Designing a nanobody against an ArpU family transcriptional regulator

A helical protein surface that mixes hydrocarbon with charged and polar groups poses a chemical problem: a binder must cover the nonpolar parts closely without stranding polar groups away from water. The target here, an ArpU family transcriptional regulator or possibly one domain of it, presented such a surface to a nanobody. All structures and statements about binding below come from computation, not experiment.

Target sequence: MNDLGLLYSDDQVNAAITESQKILKSYRQLKVLKKIKFPNIKSPTFSDMPRGGNGKVDSHLSAYINVISRIEQIERCVARCELLQSIILQHKYLDDTTYPQWKLAEMSGYSVRRYNDYLNSALLQFASAYRVL

Starting nanobody: DVQLVESGGGLVQPGGSLRLSCAASGDISRFAILGWYRQAPGKQRELVATILPSGRTIYADSVKGRFTISRDNAKNTVYLQMNSLRPEDTAVYYCNARRYGLFGPDPDYWGQGTLVTVSS

Here is the predicted structure of the unmutated complex.
Amino acid sequence: MNDLGLLYSDDQVNAAITESQKILKSYRQLKVLKKIKFPNIKSPTFSDMPRGGNGKVDSHLSAYINVISRIEQIERCVARCELLQSIILQHKYLDDTTYPQWKLAEMSGYSVRRYNDYLNSALLQFASAYRVL
Amino acid sequence: DVQLVESGGGLVQPGGSLRLSCAASGDISRFAILGWYRQAPGKQRELVATILPSGRTIYADSVKGRFTISRDNAKNTVYLQMNSLRPEDTAVYYCNARRYGLFGPDPDYWGQGTLVTVSS
């Protein structure tokens, strides 16, 4: 039983880690989608956004809002983690460069085993932040 | 879980101003999206303005430059300043809050609405 077993069942811990990974893995795809479908601007307006052809303004605006709000929520949840855990999540999921696991462990200064323990802790902290945000 | 209560609606002449308030029973910093929608009689509810936790704002083209959305996290309140009002702005205005759950989307939270009538 892990240290979080006092608060959650093993099934709940595994589910939270799995969902955190799924959400975090989507980050780079969301950033690409934002760049391609919604031009980068400081203060977006409808005039700068792609428009639908049938008068369903809500669908185009909703898509933009959905993409940027999900990006921002992921970033906020990573930032609410403890310093080490936030750095681990940043390099693994948010940086433009994708690093192999051995490099991530090297960058952290820990063995791969210790790095993986901290990564699991980070994923649980992310889940906790995401659940309340 | 969280209750949203709108206020500030009323009758106003064209060109006039109103400020809508949406008081939340809980911490509004929890929401990924806070915003205002409106529904005119016989029409579908439509987005008016959205504010994100970062402070980023997004407006419908019909209200851009006339309406300003803002938030006060300390008061758990979202505002909509409506200037240069037109008869086509007449609608019931609804406050909306949304967050994304870890295991799927949470339902939206909606207020009961406040009526804005713009008439000469």

Residues are numbered sequentially along each chain, without an antibody numbering scheme. In the starting model, the nanobody's CDR2 loop and nearby framework lay along the target helix bearing L61, I65, I68 and E72. CDR3 reached across to target A16, E19 and Y130, while CDR1 touched I65, S69, R76 and the target's C-terminal end. A script chose the edits, all in the nanobody, and each step was compared with the running best, initially the starting design.

Step 1. F103→Y in CDR3 was predicted to destabilize the complex greatly. The phenylalanine had rested against target A15, A16 and E19, whereas the variant could not be placed on the target with confidence. Tyrosine adds only a hydroxyl, which suggests that this patch had little room for a longer, more polar ring.

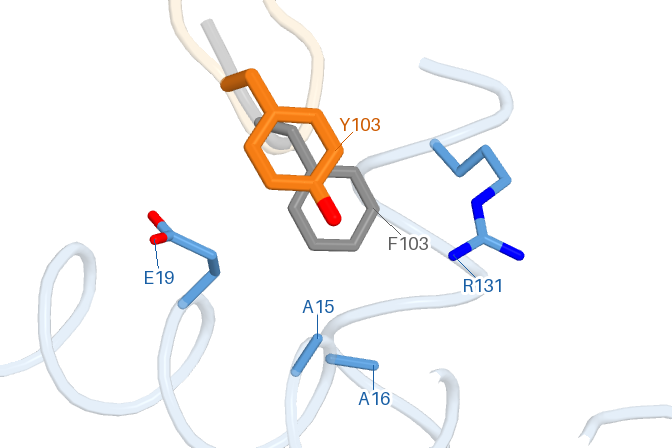
F103→Y, laid onto the earlier pose near target A15, A16 and E19, with the old side chain gray, the new one orange and target residues blue. Only one of the repeated predictions is pictured each time, with dashes for its possible hydrogen bonds; the text goes by what most predictions agree on, which may be fewer bonds.

Step 2. Y59→F in CDR2 with F103→W in CDR3 also gave a large predicted destabilization. Nanobody Y59 had only grazed target F46, while F103 had covered the alanine patch, and no reliable binding geometry emerged afterward. A bulky indole may have crowded that patch, although the two edits were not separated.

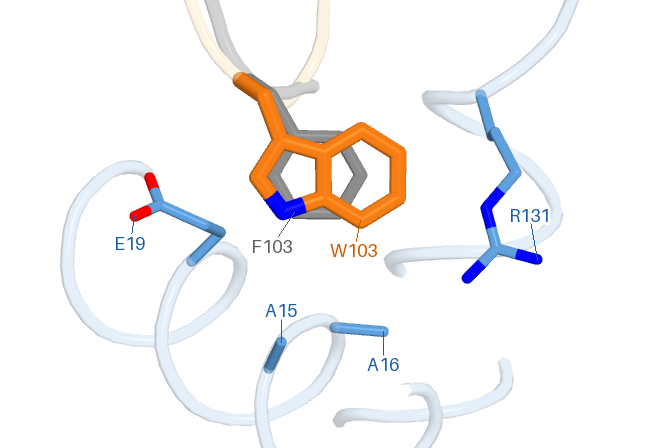
F103→W near target A15, A16, E19 and R131.

Step 3. Four CDR3 edits, Y100→F, G101→P, L102→A and F103→G, were together predicted to destabilize the complex. They removed the hydroxyl that bonded to target S69, stiffened the loop near Y130, and stripped away most of the hydrocarbon covering A15, A16, E19 and A127. Any of these losses could have left the variant's position uncertain, as it was in the model.

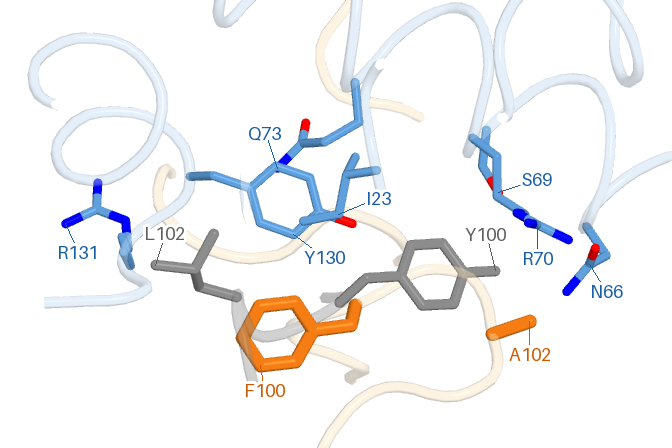
Y100→F and L102→A among target I23, S69, R70, Q73 and Y130.

Step 4. With Y100→T alone in CDR3, predicted stability fell sharply. The tyrosine had hydrogen-bonded to target S69 and laid its ring against S69, R70, Q73 and Y130; with threonine, the model found no dependable arrangement. Threonine keeps a hydroxyl but probably lacked both the reach and the broad face needed here.

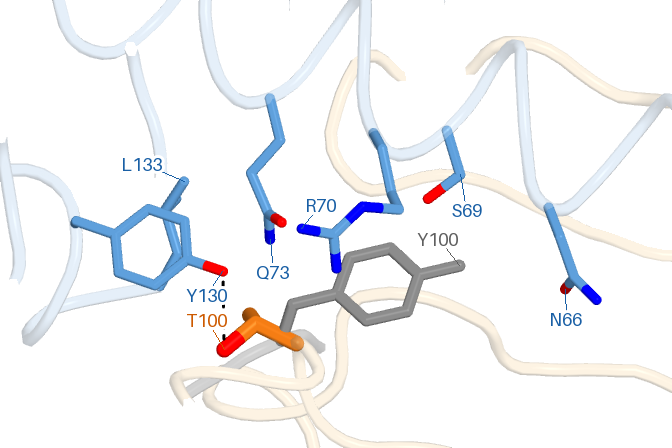
Y100→T near target S69, R70, Q73 and Y130.

Step 5. T50→E in CDR2, joined by G101→I, L102→F and F103→Y in CDR3, was predicted to destabilize the complex severely. The set put a charge where threonine had touched target I65 and enlarged the CDR3 residues facing A16, E19 and Y130. No trustworthy pose resulted. Since F103→Y had been damaging by itself, this step said little about the other edits.

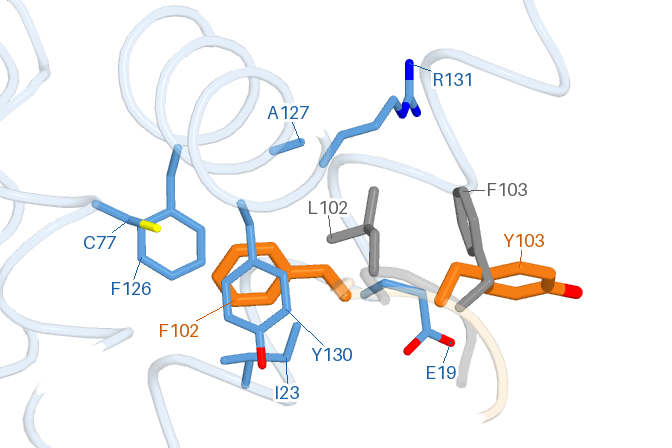
L102→F and F103→Y, laid onto the earlier pose near target E19, I23, A127 and Y130.

Step 6. R30→Y and F31→R in CDR1, with P53→S and R56→Y in CDR2, produced a heavy predicted loss of stability. Nanobody R30 had bonded to the backbone of target V132, P53 had leaned on R76, and R56 had formed a salt bridge with E72. The variant's placement was unresolved. Removing the bridging charge and adding an arginine near target R76 may both have contributed.

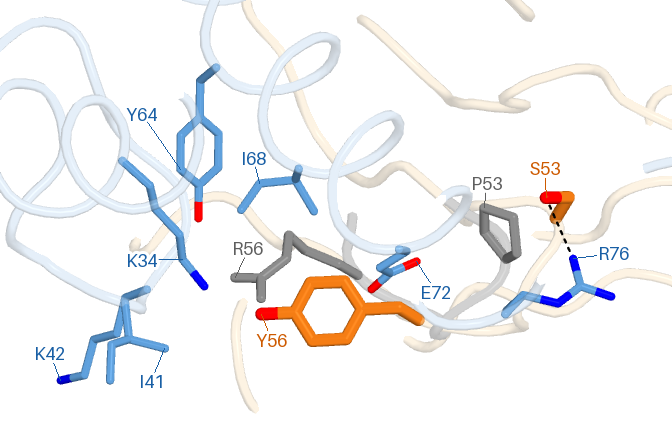
R56→Y and P53→S near target K34, I68, E72 and R76.

Step 7. L52→I in CDR2 was predicted to be strongly destabilizing. Leucine had fitted against target I68, S69 and E72, but its isomer yielded no convincing pose. Isoleucine has the same size and branches closer to the backbone, so shape probably mattered here as well as hydrophobicity.

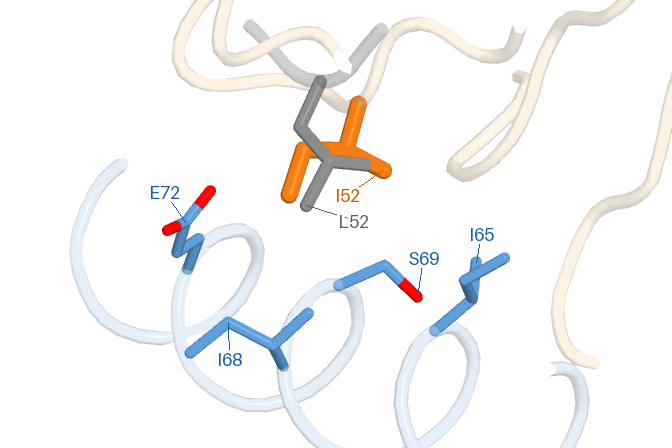
L52→I beside target I65, I68, S69 and E72.

Step 8. The pair A32→T in CDR1 and R99→F in CDR3 was predicted to destabilize the complex markedly. The alanine had only brushed target S69 and Q73, and the arginine the tail from R131 to L133. These light contacts did not explain why the variant could no longer be positioned reliably.

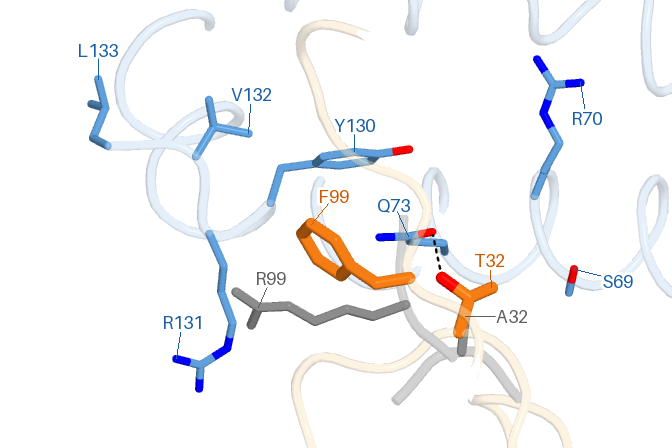
A32→T and R99→F near target S69, Q73 and R131 to L133.

Step 9. A large predicted destabilization followed G101→D in CDR3. Glycine had made only glancing contact with target Y130, and the variant's binding geometry was uncertain. The contacts offered no clear cause, though a carboxylate may have been costly to shield from water among the loop's hydrophobic residues.

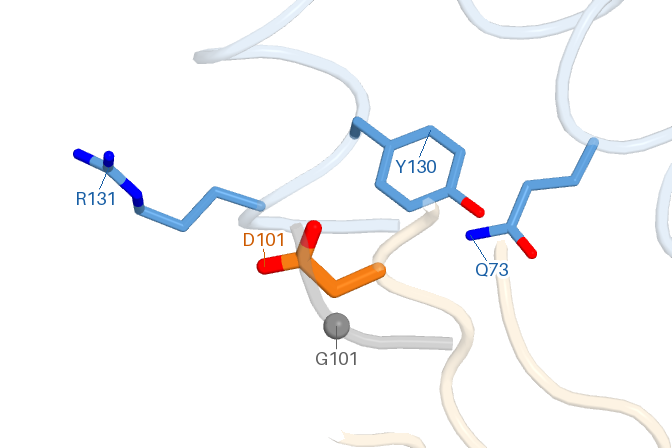
G101→D, laid onto the earlier pose near target Q73, Y130 and R131.

Step 10. P53→G and I58→V, both in CDR2, were predicted to stabilize the complex, and this variant became the running best. Valine kept isoleucine's contacts with target L61, Y64 and I65, while glycine gave up most of proline's contact with R76. Nanobody R30 gained a hydrogen bond to the backbone of target R131, but L52 lost its packing against target E72, and framework K64 against target T45. The smaller residues may have let the loop settle more comfortably, though neither could be credited alone.

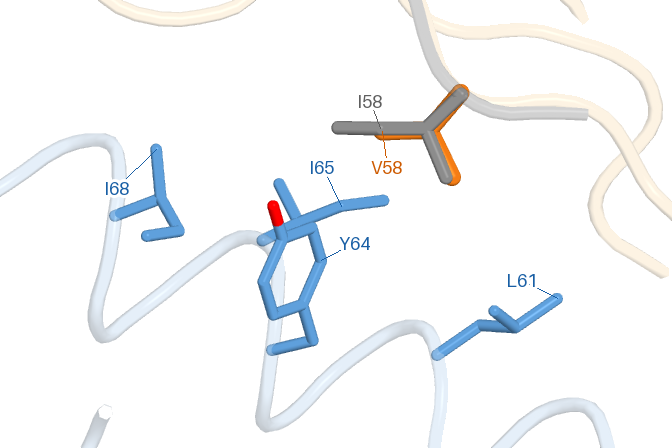
I58→V against target L61, Y64, I65 and I68.

Step 11. L102→F in CDR3 was predicted to stabilize the complex further and was carried forward. In the running best, leucine had touched target E19, A127, Y130 and R131. Phenylalanine retained these and extended to A16, S20 and I23, suggesting that the ring filled the space between the target's N-terminal and C-terminal helices more completely. An unfavorable approach of framework E46 to target D58 also disappeared. The loss in step 5 had therefore probably come from the accompanying edits.

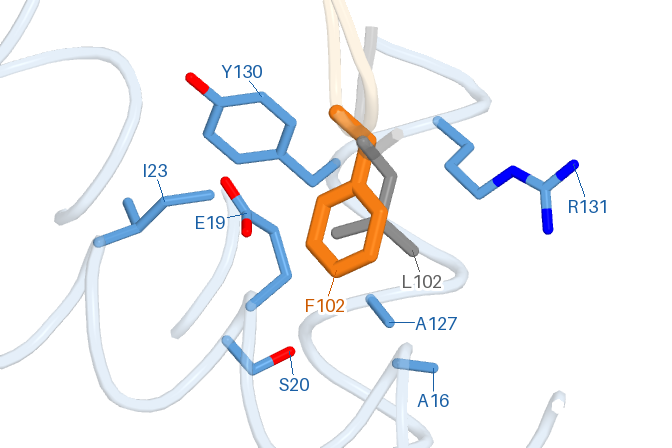
L102→F among target A16, E19, S20, I23, A127, Y130 and R131.

Step 12. P107→E in CDR3 left predicted stability essentially unchanged, and the running best was retained. Neither side chain made lasting contact with the target, so the new charge presumably stayed in water.

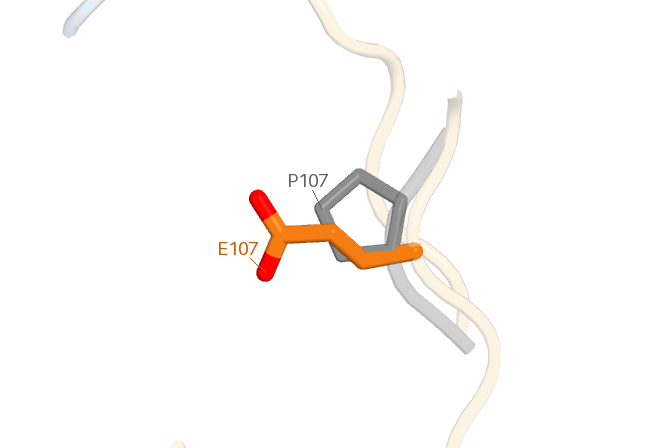
P107→E, with no target residue close enough to be drawn.

Step 13. T50→I in CDR2 and Y100→F in CDR3 were together predicted to destabilize the complex greatly. Threonine had packed against target I65, and tyrosine had bonded to S69; without them, no credible pose was obtained. Loss of that hydrogen bond was a plausible cause, but crowding at I65 could not be excluded.

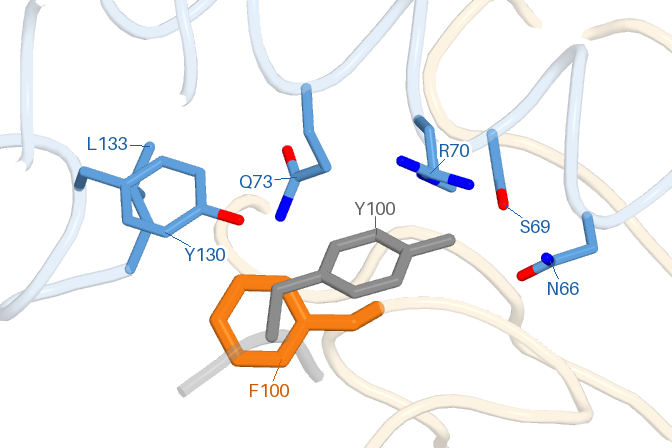
Y100→F near target S69, R70, Q73 and Y130.

Step 14. Predicted stability dropped steeply with R30→K in CDR1 and L52→S in CDR2. The arginine had bonded to the backbone of target R131 and V132, and the leucine had covered I68 and S69. The variant's placement was again uncertain. Serine would leave much of that helical surface uncovered, consistent with the sensitivity seen in step 7, although lysine's share was unknown.

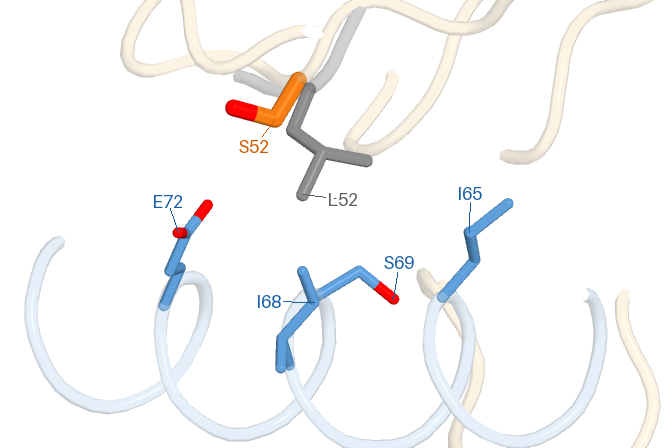
L52→S, laid onto the earlier pose beside target I65, I68, S69 and E72.

Step 15. S29→D, R30→Y and I33→Q in CDR1, with F102→Y in CDR3, were predicted to destabilize the complex. Nanobody Q33 kept its packing on target I65 and S69 and bonded to N66, while Y102 bonded to A16 and S20. However, Y30 lost arginine's bonds to the target's tail, D29 remained peripheral, and framework E46 again approached target D58. The new hydrogen bonds may not have repaid the cost of burying polar groups.

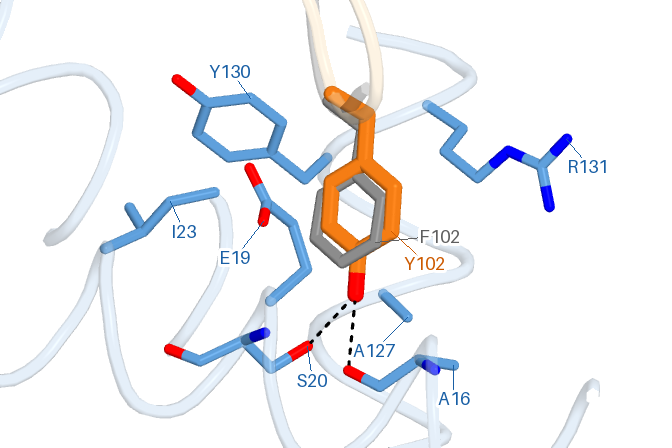
F102→Y among target A16, E19, S20, I23, A127 and Y130.

Step 16. R30→I in CDR1, with R98→Q, G101→L and D108→N in CDR3, was predicted to stabilize the complex and became the running best. Position 30 lost its hydrogen bonds to target R131 and V132, and position 98 its bond to N66. Nanobody L101 only skimmed target Y130, and N108 had no persistent partner. The reported gain was framework L47 packing against target I65, which hardly explained the result. Still, neither arginine was indispensable, and position 101 could accept a hydrophobic side chain.

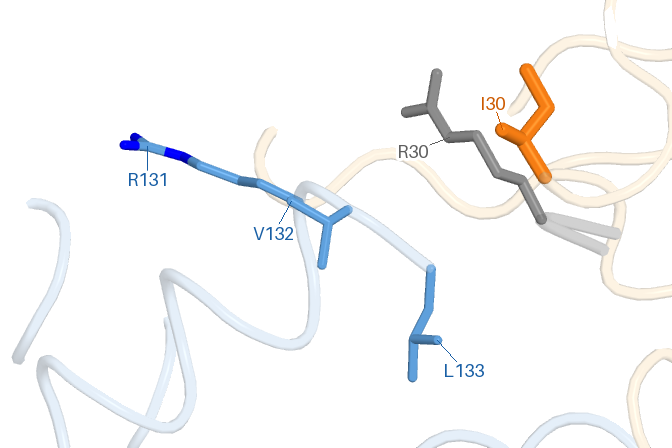
R30→I near target R131, V132 and L133.

Step 17. The combination of I33→N in CDR1, G53→E and S54→Q in CDR2, and F103→M in CDR3 was predicted to destabilize the complex. Nanobody N33 bonded to target S69, Q54 bonded to E72 through backbone, and M103 still touched A15 and E19. The new E53 formed a salt bridge with target R76 but sat near the like charge of E72, while nanobody R56 lost its own bridge to E72. This rearrangement of charges may have cost more than it returned, although no edit was tested alone.

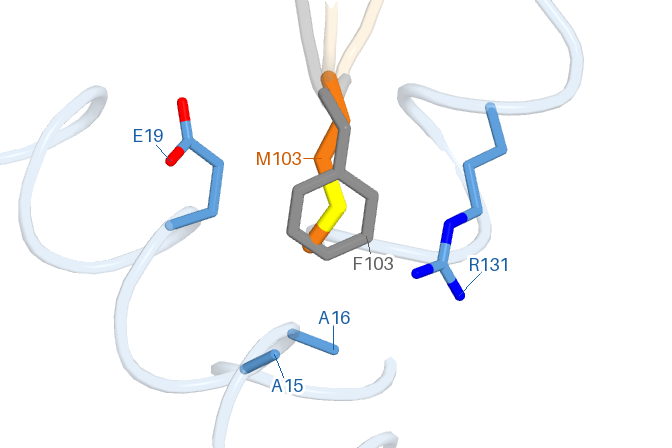
F103→M near target A15, A16, E19 and R131.

The best design overall was that of step 16, carrying R30→I, P53→G, I58→V, R98→Q, G101→L, L102→F and D108→N. Its interface was modelled with confidence, and its complex was predicted to be far more stable than the starting one.

Final nanobody: DVQLVESGGGLVQPGGSLRLSCAASGDISIFAILGWYRQAPGKQRELVATILGSGRTVYADSVKGRFTISRDNAKNTVYLQMNSLRPEDTAVYYCNAQRYLFFGPDPNYWGQGTLVTVSS

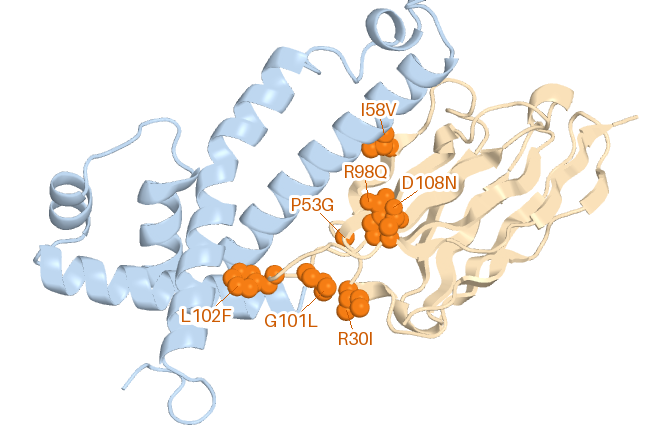
The final complex, with the target pale blue, the nanobody pale orange and side chains differing from the start shown as orange spheres.

The predictions favored a binder with three aromatic side chains in CDR3: Y100 to bond with target S69 and lie against R70, Q73 and Y130; F102 to fill the space around I23 and A127; and F103 to cover A15 and E19. Along the target helix from L61 to S69, they favored closely fitted, mostly aliphatic side chains at nanobody I33, L47, T50, L52 and V58. Polar contacts completed the modelled interface, with nanobody S54 and R56 engaging target E72, D106 pairing with R70, and R99 bonding to the backbone of R131.

Single edits argued against threonine at nanobody position 100, aspartate at 101, tyrosine at 103 and isoleucine at 52. Combined edits suggested, less firmly, avoiding polar replacements at 33 and 102 and an acidic side chain at 53, beside target E72. Overall, the predictions favored well-shaped nonpolar packing with existing partners kept for target S69 and E72, and extra hydrogen bonds were no guarantee of improvement.